A tryptophan on one of its helices distinguished the binding site of the target, an archaeal DUF3368 domain-containing protein. Around it lay hydrophobic and charged helical residues and a neighboring loop.

Target sequence: MQVLPDSSTIISLAKTGSLHLLKKTFAEVWITEEVEREVTFWNFSEVKEVKRSIGKWIKTLKVKTMNYREFDGLGPGEKSILSYGKGKNGVLLILDEIEARAVAESERISYTGTIGLIVFAHETRKVSKEEAIDIIKKLARSDFRMTVELYDWALERLK

Starting binder, a nanobody: EVQLVESGGGLVQAGGSLRLSCAASGRNLGEYLIGWFRQAPGKERTFVARIRLSNGRTYYADSVKGRFTISRDNAKNTVYLQMNSLKPEDTAIYYCAAINKFLIINRYEYWGQGTQVTVSS

Computed backbone of the complex, before any changes:
Amino acid sequence: MQVLPDSSTIISLAKTGSLHLLKKTFAEVWITEEVEREVTFWNFSEVKEVKRSIGKWIKTLKVKTMNYREFDGLGPGEKSILSYGKGKNGVLLILDEIEARAVAESERISYTGTIGLIVFAHETRKVSKEEAIDIIKKLARSDFRMTVELYDWALERLK
Amino acid sequence: EVQLVESGGGLVQAGGSLRLSCAASGRNLGEYLIGWFRQAPGKERTFVARIRLSNGRTYYADSVKGRFTISRDNAKNTVYLQMNSLKPEDTAIYYCAAINKFLIINRYEYWGQGTQVTVSS
Repeated sequence: MQVLPDSSTIISLAKTGSLHLLKKTFAEVWITEEVEREVTFWNFSEVKEVKRSIGKWIKTLKVKTMNYREFDGLGPGEKSILSYGKGKNGVLLILDEIEARAVAESERISYTGTIGLIVFAHETRKVSKEEAIDIIKKLARSDFRMTVELYDWALERLK
Repeated sequence: EVQLVESGGGLVQAGGSLRLSCAASGRNLGEYLIGWFRQAPGKERTFVARIRLSNGRTYYADSVKGRFTISRDNAKNTVYLQMNSLKPEDTAIYYCAAINKFLIINRYEYWGQGTQVTVSS
């Protein structure tokens, strides 16, 4: 399964010291050139790890971003990964923004969010229950937005 | 866990209509999307339509757009597939299936037993 995380996912995992979740779960992680620009634009200390990982285990894709009407209002990174995923099998997008998720859903592209990724990593036996819960708790204490419903779902799935 | 039971299949003439029902039971049904899939003899199972139970948003395969309508009755925990302008190519076993809204992958978690739809020419 090819995984394409959005920039917000990469940044949230980097800020919580959990960027390696992607490497543990997938053999190679792919980002579009637009997502690369978004994650490397910022000068936070956490971005240093992301920058070191690009060109090693994070691979960059060239993608023709399509101007479909249903993509109106989305950011360039979101448009680029949706453009790549549309009409493809074996692709999983990681999207946390509501409007981007709605587009993926309507186009029947496989997707999850950052929390769903952690659950997927555990269910596919790439991380332990204890590690998965630890990452979720770190995200909950960060600026990552998470509903009570999502948090409860994740903990139930990890039991 | 979620249980799904299909009903409403049968024999119908080309150009006719059928309504399939998918009765859902279980906890936290609002976390799920309910989809319809179909499998013709000797072919792989293919997507037909999907509805998000929490807000009623719908999705359709191109082959059925304009002919099929998926809907829900949350009071009865039932999802319907109204099939109009039926063609012999729509002949298949129809399955309903459930997937959790937080992890949308092409692998649905729960499946019904299926209901046969046969469209005669």

All structures and binding effects were computed, and none was measured. Residues were numbered sequentially along each chain, without an antibody numbering scheme. Each round made one edit to the template, the best nanobody up to that point.

The first edit, p.Phe102Val, fell in CDR3, where the phenylalanine lay against target Glu149, Leu150 and Trp153 and its backbone hydrogen-bonded to target Thr112. In this variant, predicted recognition was far poorer than in the template, and no reliable pose emerged. Valine was probably too short to cover the surface that the ring had occupied.

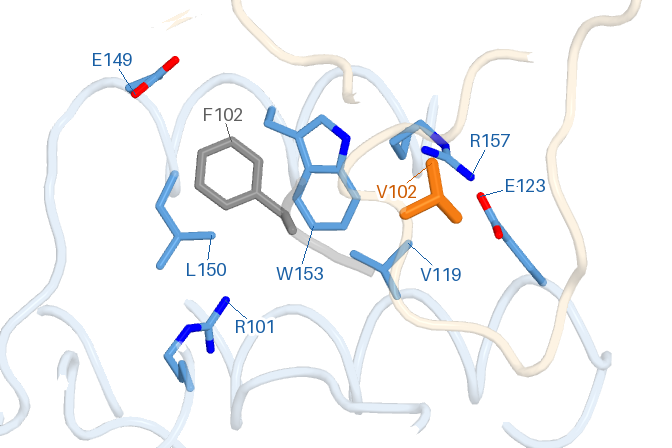
The p.Phe102Val variant laid onto the template's pose near target Glu149, Leu150 and Trp153, with the old side chain gray, the new one orange and target residues blue. Here and below, any dashes link polar atoms that lie close in one sampled model; the description keeps to bonds found in a majority of the models.

Next came p.Leu103Phe, at a CDR3 leucine that touched target Thr112, Phe120 and Trp153. It helped predicted binding and was carried forward. The ring met target Val119, Phe120, Trp153 and Arg157, and its backbone hydrogen-bonded to Thr112. Binder Asn106 also gained a hydrogen bond to the backbone of target Arg108. A broader, flat side chain plausibly filled this aromatic patch better.

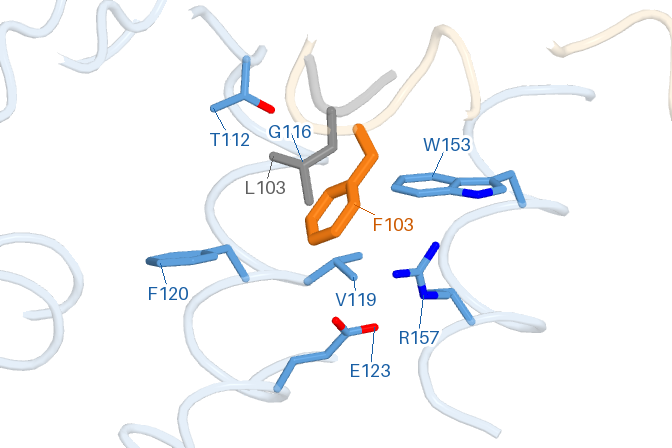
The p.Leu103Phe edit among target Thr112, Val119, Phe120, Trp153 and Arg157.

The edit p.Ile105Phe replaced a CDR3 residue that rested on target Tyr111 and shared a backbone-to-backbone hydrogen bond with it. The model returned greatly improved binding, and this variant became the template. Phenylalanine kept both interactions and also reached target Glu105 and Arg108, although binder Ile104 lost contact with target Thr112. The ring probably shielded the nonpolar stems of those charged residues.

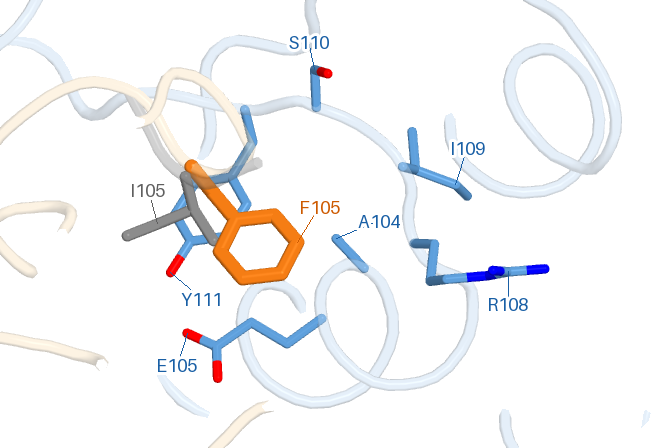
The p.Ile105Phe edit beside target Glu105, Arg108 and Tyr111.

With p.Phe103Tyr, a hydroxyl was added to the ring nestled among target Val119, Phe120, Trp153 and Arg157. Predicted binding was essentially unaffected, and the template stayed. Tyrosine preserved the contacts and added packing and a hydrogen bond with target Glu123. That bond may only have repaid the cost of removing water from the polar groups.

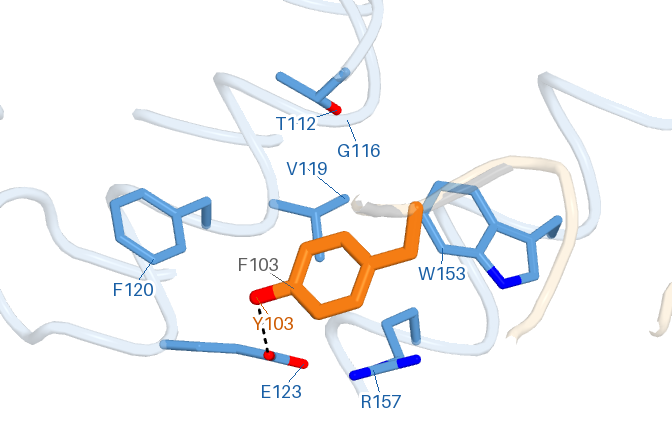
The p.Phe103Tyr edit with target Phe120, Glu123, Trp153 and Arg157.

The edit p.Phe105Arg put a positive charge where the binder's ring had covered target Glu105, Arg108 and Tyr111. With it in place, modelled binding was much weaker than for the template. The arginine retained the Tyr111 contacts and formed a salt bridge with Glu105, but sat near the like charge of target Arg101. Binder Arg50 traded its backbone bond with Glu105 for a salt bridge, binder Arg52 lost its own bridge, and binder Asn106 shifted its hydrogen bond from the target backbone at Arg108 to Ala104. Repulsion and lost packing apparently outweighed the new pairings.

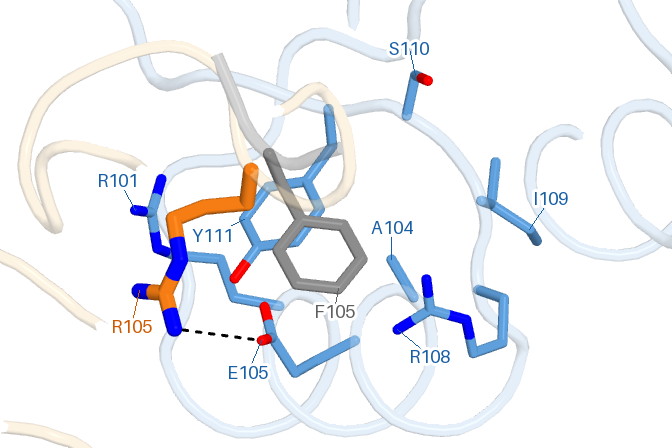
The p.Phe105Arg edit near target Arg101, Glu105, Arg108 and Tyr111.

In p.Phe105Tyr, the same ring, lying on target Glu105, Arg108 and Tyr111, acquired a hydroxyl. Predicted recognition was far poorer than in the template. The packing survived, and the tyrosine hydrogen-bonded to the backbone of target Glu105, while binder Arg50 lost its bond to that backbone and binder Tyr59 gained one to Glu105. The hydroxyl may have displaced Arg50, though the contacts hardly explained so large a loss.

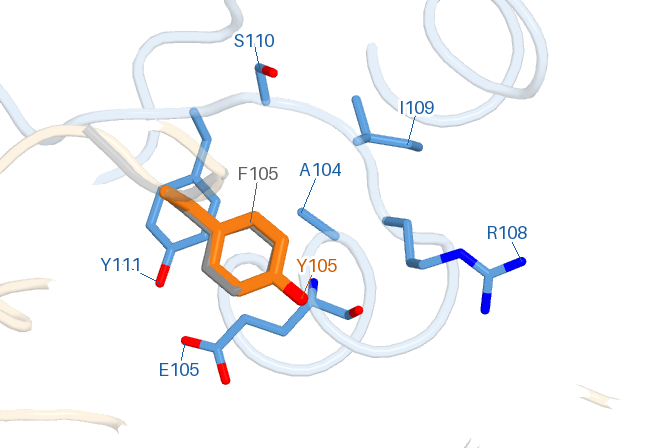
The p.Phe105Tyr edit against target Glu105, Arg108 and Tyr111.

Attention passed to p.Arg107Met, at a CDR3 arginine that only grazed target Phe120. It made little difference to predicted binding and was not adopted. Methionine found no lasting contact with the target, suggesting that this position lay at the margin of the interface.

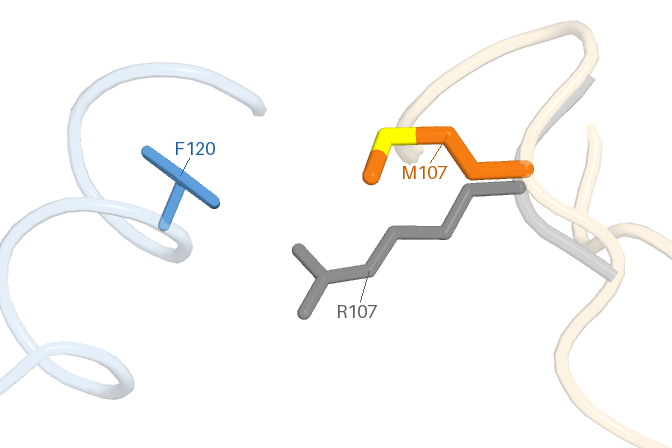
The p.Arg107Met edit near target Phe120.

The edit p.Phe105Asp exchanged the binder ring on target Glu105, Arg108 and Tyr111 for a short acid. The calculation gave severely impaired binding, with no dependable placement of the nanobody. Aspartate offered little nonpolar surface and would presumably have been repelled by target Glu105.

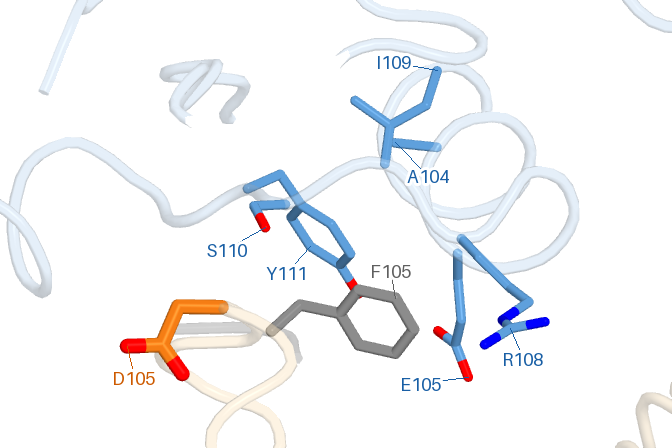
The p.Phe105Asp edit with target Glu105, Arg108 and Tyr111.

The edit p.Asn106Ser shortened a CDR3 residue that hydrogen-bonded to target Ser110 and to the backbone of target Arg108. Predicted binding suffered greatly, and the pose became uncertain. Serine, although polar, probably lacked the reach and the paired donor and acceptor groups that let an amide engage both partners.

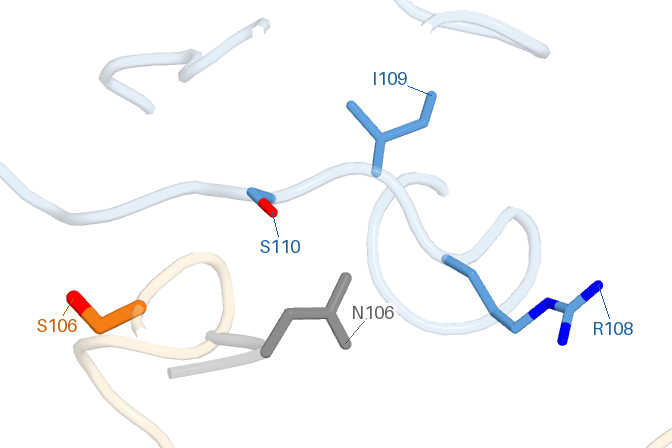
The p.Asn106Ser variant overlaid on the template's pose at target Arg108, Ile109 and Ser110.

In CDR2, p.Tyr59Asn removed a ring that leaned on target Ser106 and Arg108 and hydrogen-bonded to the latter. With asparagine in place, expected binding was about the same as for the template, which was retained. The new residue merely brushed target Glu105, Ser106 and Arg108, so the tyrosine's contacts had apparently contributed little.

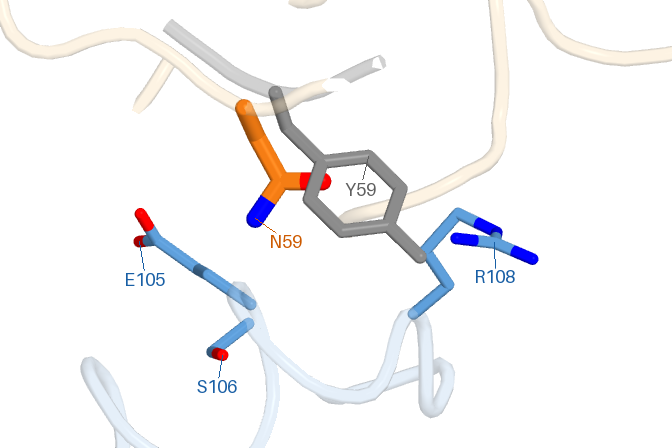
The p.Tyr59Asn edit beside target Glu105, Ser106 and Arg108.

The edit p.Asn106Ile placed a hydrocarbon where the binder's amide had bonded to target Arg108 and Ser110. In this variant, computed recognition was far poorer than in the template, and no trustworthy pose was found. Isoleucine's side chain could not form hydrogen bonds. Together with the serine result, this suggested a need for polar groups in a particular geometry.

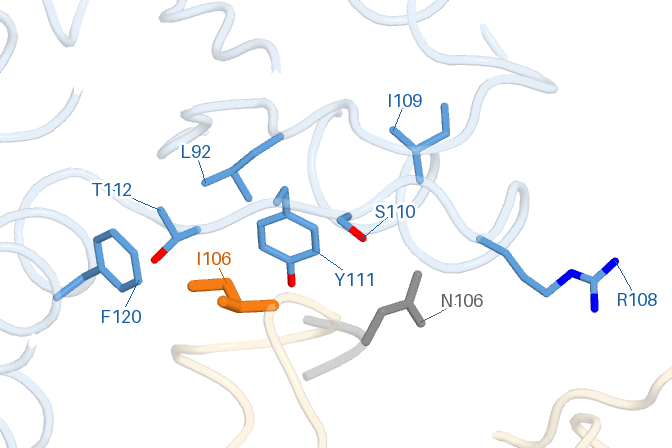
The p.Asn106Ile variant overlaid on the template's pose near target Arg108, Ser110 and Tyr111.

Another round examined p.Arg50Ala, at the CDR2 arginine that hydrogen-bonded to the backbone of target Glu105. It badly hurt predicted binding and left the nanobody's position unresolved. Alanine could supply neither that bond nor a positive charge near the glutamate, and either loss might have mattered.

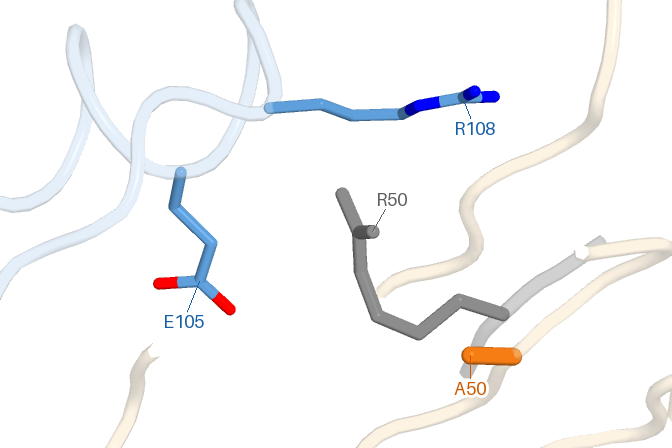
The p.Arg50Ala edit near target Glu105 and Arg108.

The edit p.Phe105Val set a small, branched residue in place of the binder ring spanning target Glu105, Arg108 and Tyr111. The model again weighed the variant against the template and found binding greatly impaired. Valine kept the packing and backbone bond with Tyr111 but no longer reached Glu105 or Arg108, although binder Asn106 now lay against Arg108. As with the original isoleucine, hydrophobicity without breadth seemed insufficient.

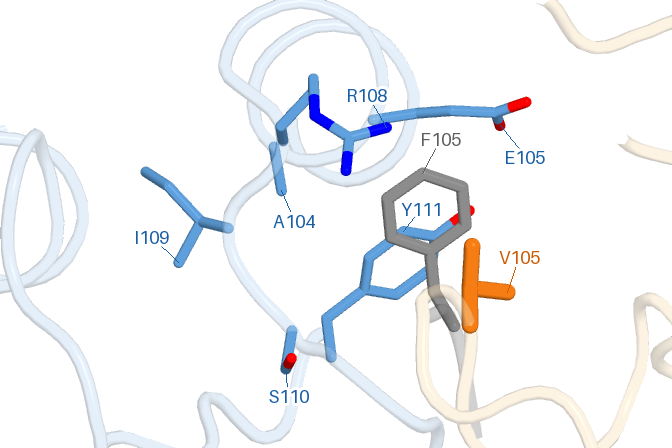
The p.Phe105Val edit beside target Glu105, Arg108 and Tyr111.

With p.Phe103Ile, an aliphatic residue replaced the ring seated among target Val119, Phe120, Trp153 and Arg157. Predicted binding suffered heavily, and no convincing pose remained. Because leucine had supported a pose here, isoleucine's branching close to the backbone may have compounded the loss of the ring.

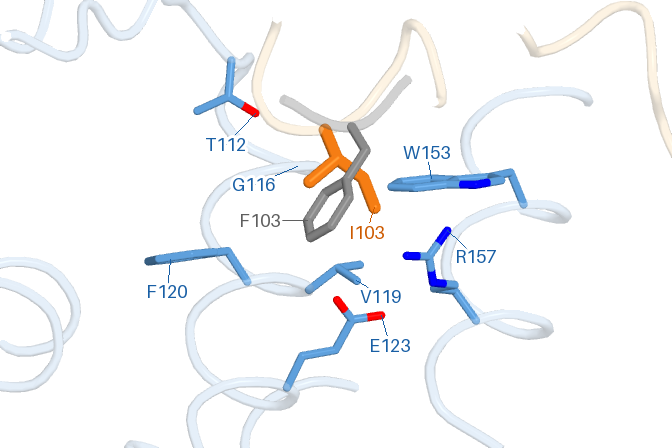
The p.Phe103Ile edit among target Val119, Phe120, Trp153 and Arg157.

The edit p.Asn100Thr altered a CDR3 asparagine that rested against target Trp153. With threonine in place, modelled binding was much weaker than for the template, and the complex could not be placed with confidence. That contact alone did not explain the loss, and the asparagine may also have helped to shape CDR3.

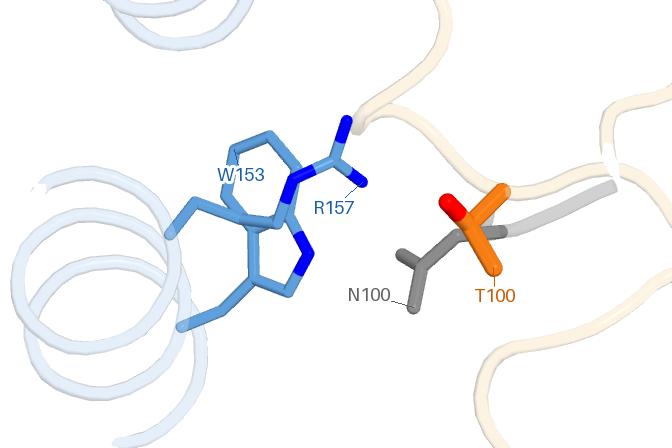
The p.Asn100Thr variant overlaid on the template's pose near target Trp153 and Arg157.

The best design overall carried p.Leu103Phe and p.Ile105Phe. It was predicted to bind far better than the starting nanobody, with moderate confidence in the modelled interface.

Final sequence: EVQLVESGGGLVQAGGSLRLSCAASGRNLGEYLIGWFRQAPGKERTFVARIRLSNGRTYYADSVKGRFTISRDNAKNTVYLQMNSLKPEDTAIYYCAAINKFFIFNRYEYWGQGTQVTVSS

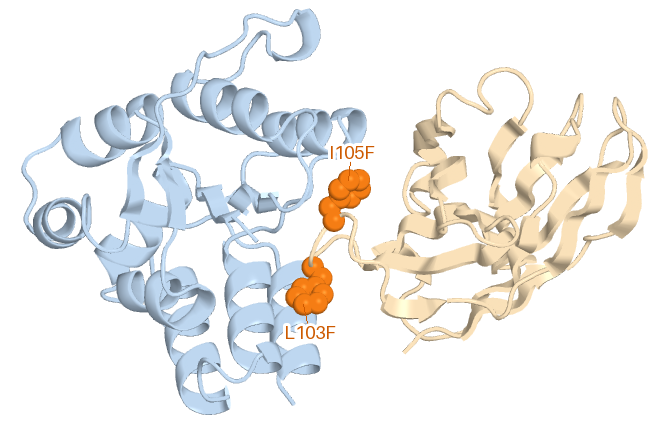
The whole final complex, with the target pale blue, the binder pale orange and the side chains from p.Leu103Phe and p.Ile105Phe as orange spheres.

The predictions favored an interface carried by aromatic rings in CDR3. Binder position 102 did best with phenylalanine against target Leu150 and Trp153, position 103 with phenylalanine or tyrosine beside target Phe120 and Trp153, and position 105 with phenylalanine across target Glu105, Arg108 and Tyr111. They also favored keeping binder Asn100 by the tryptophan, binder Asn106 bonded to the target loop, and binder Arg50 at the backbone of target Glu105. Binder positions 59 and 107 tolerated the replacements tried. The choices to avoid were valine or isoleucine in place of the CDR3 rings, a charge or hydroxyl at binder position 105, and edits that gave up the hydrogen bonds of binder Arg50 or Asn106.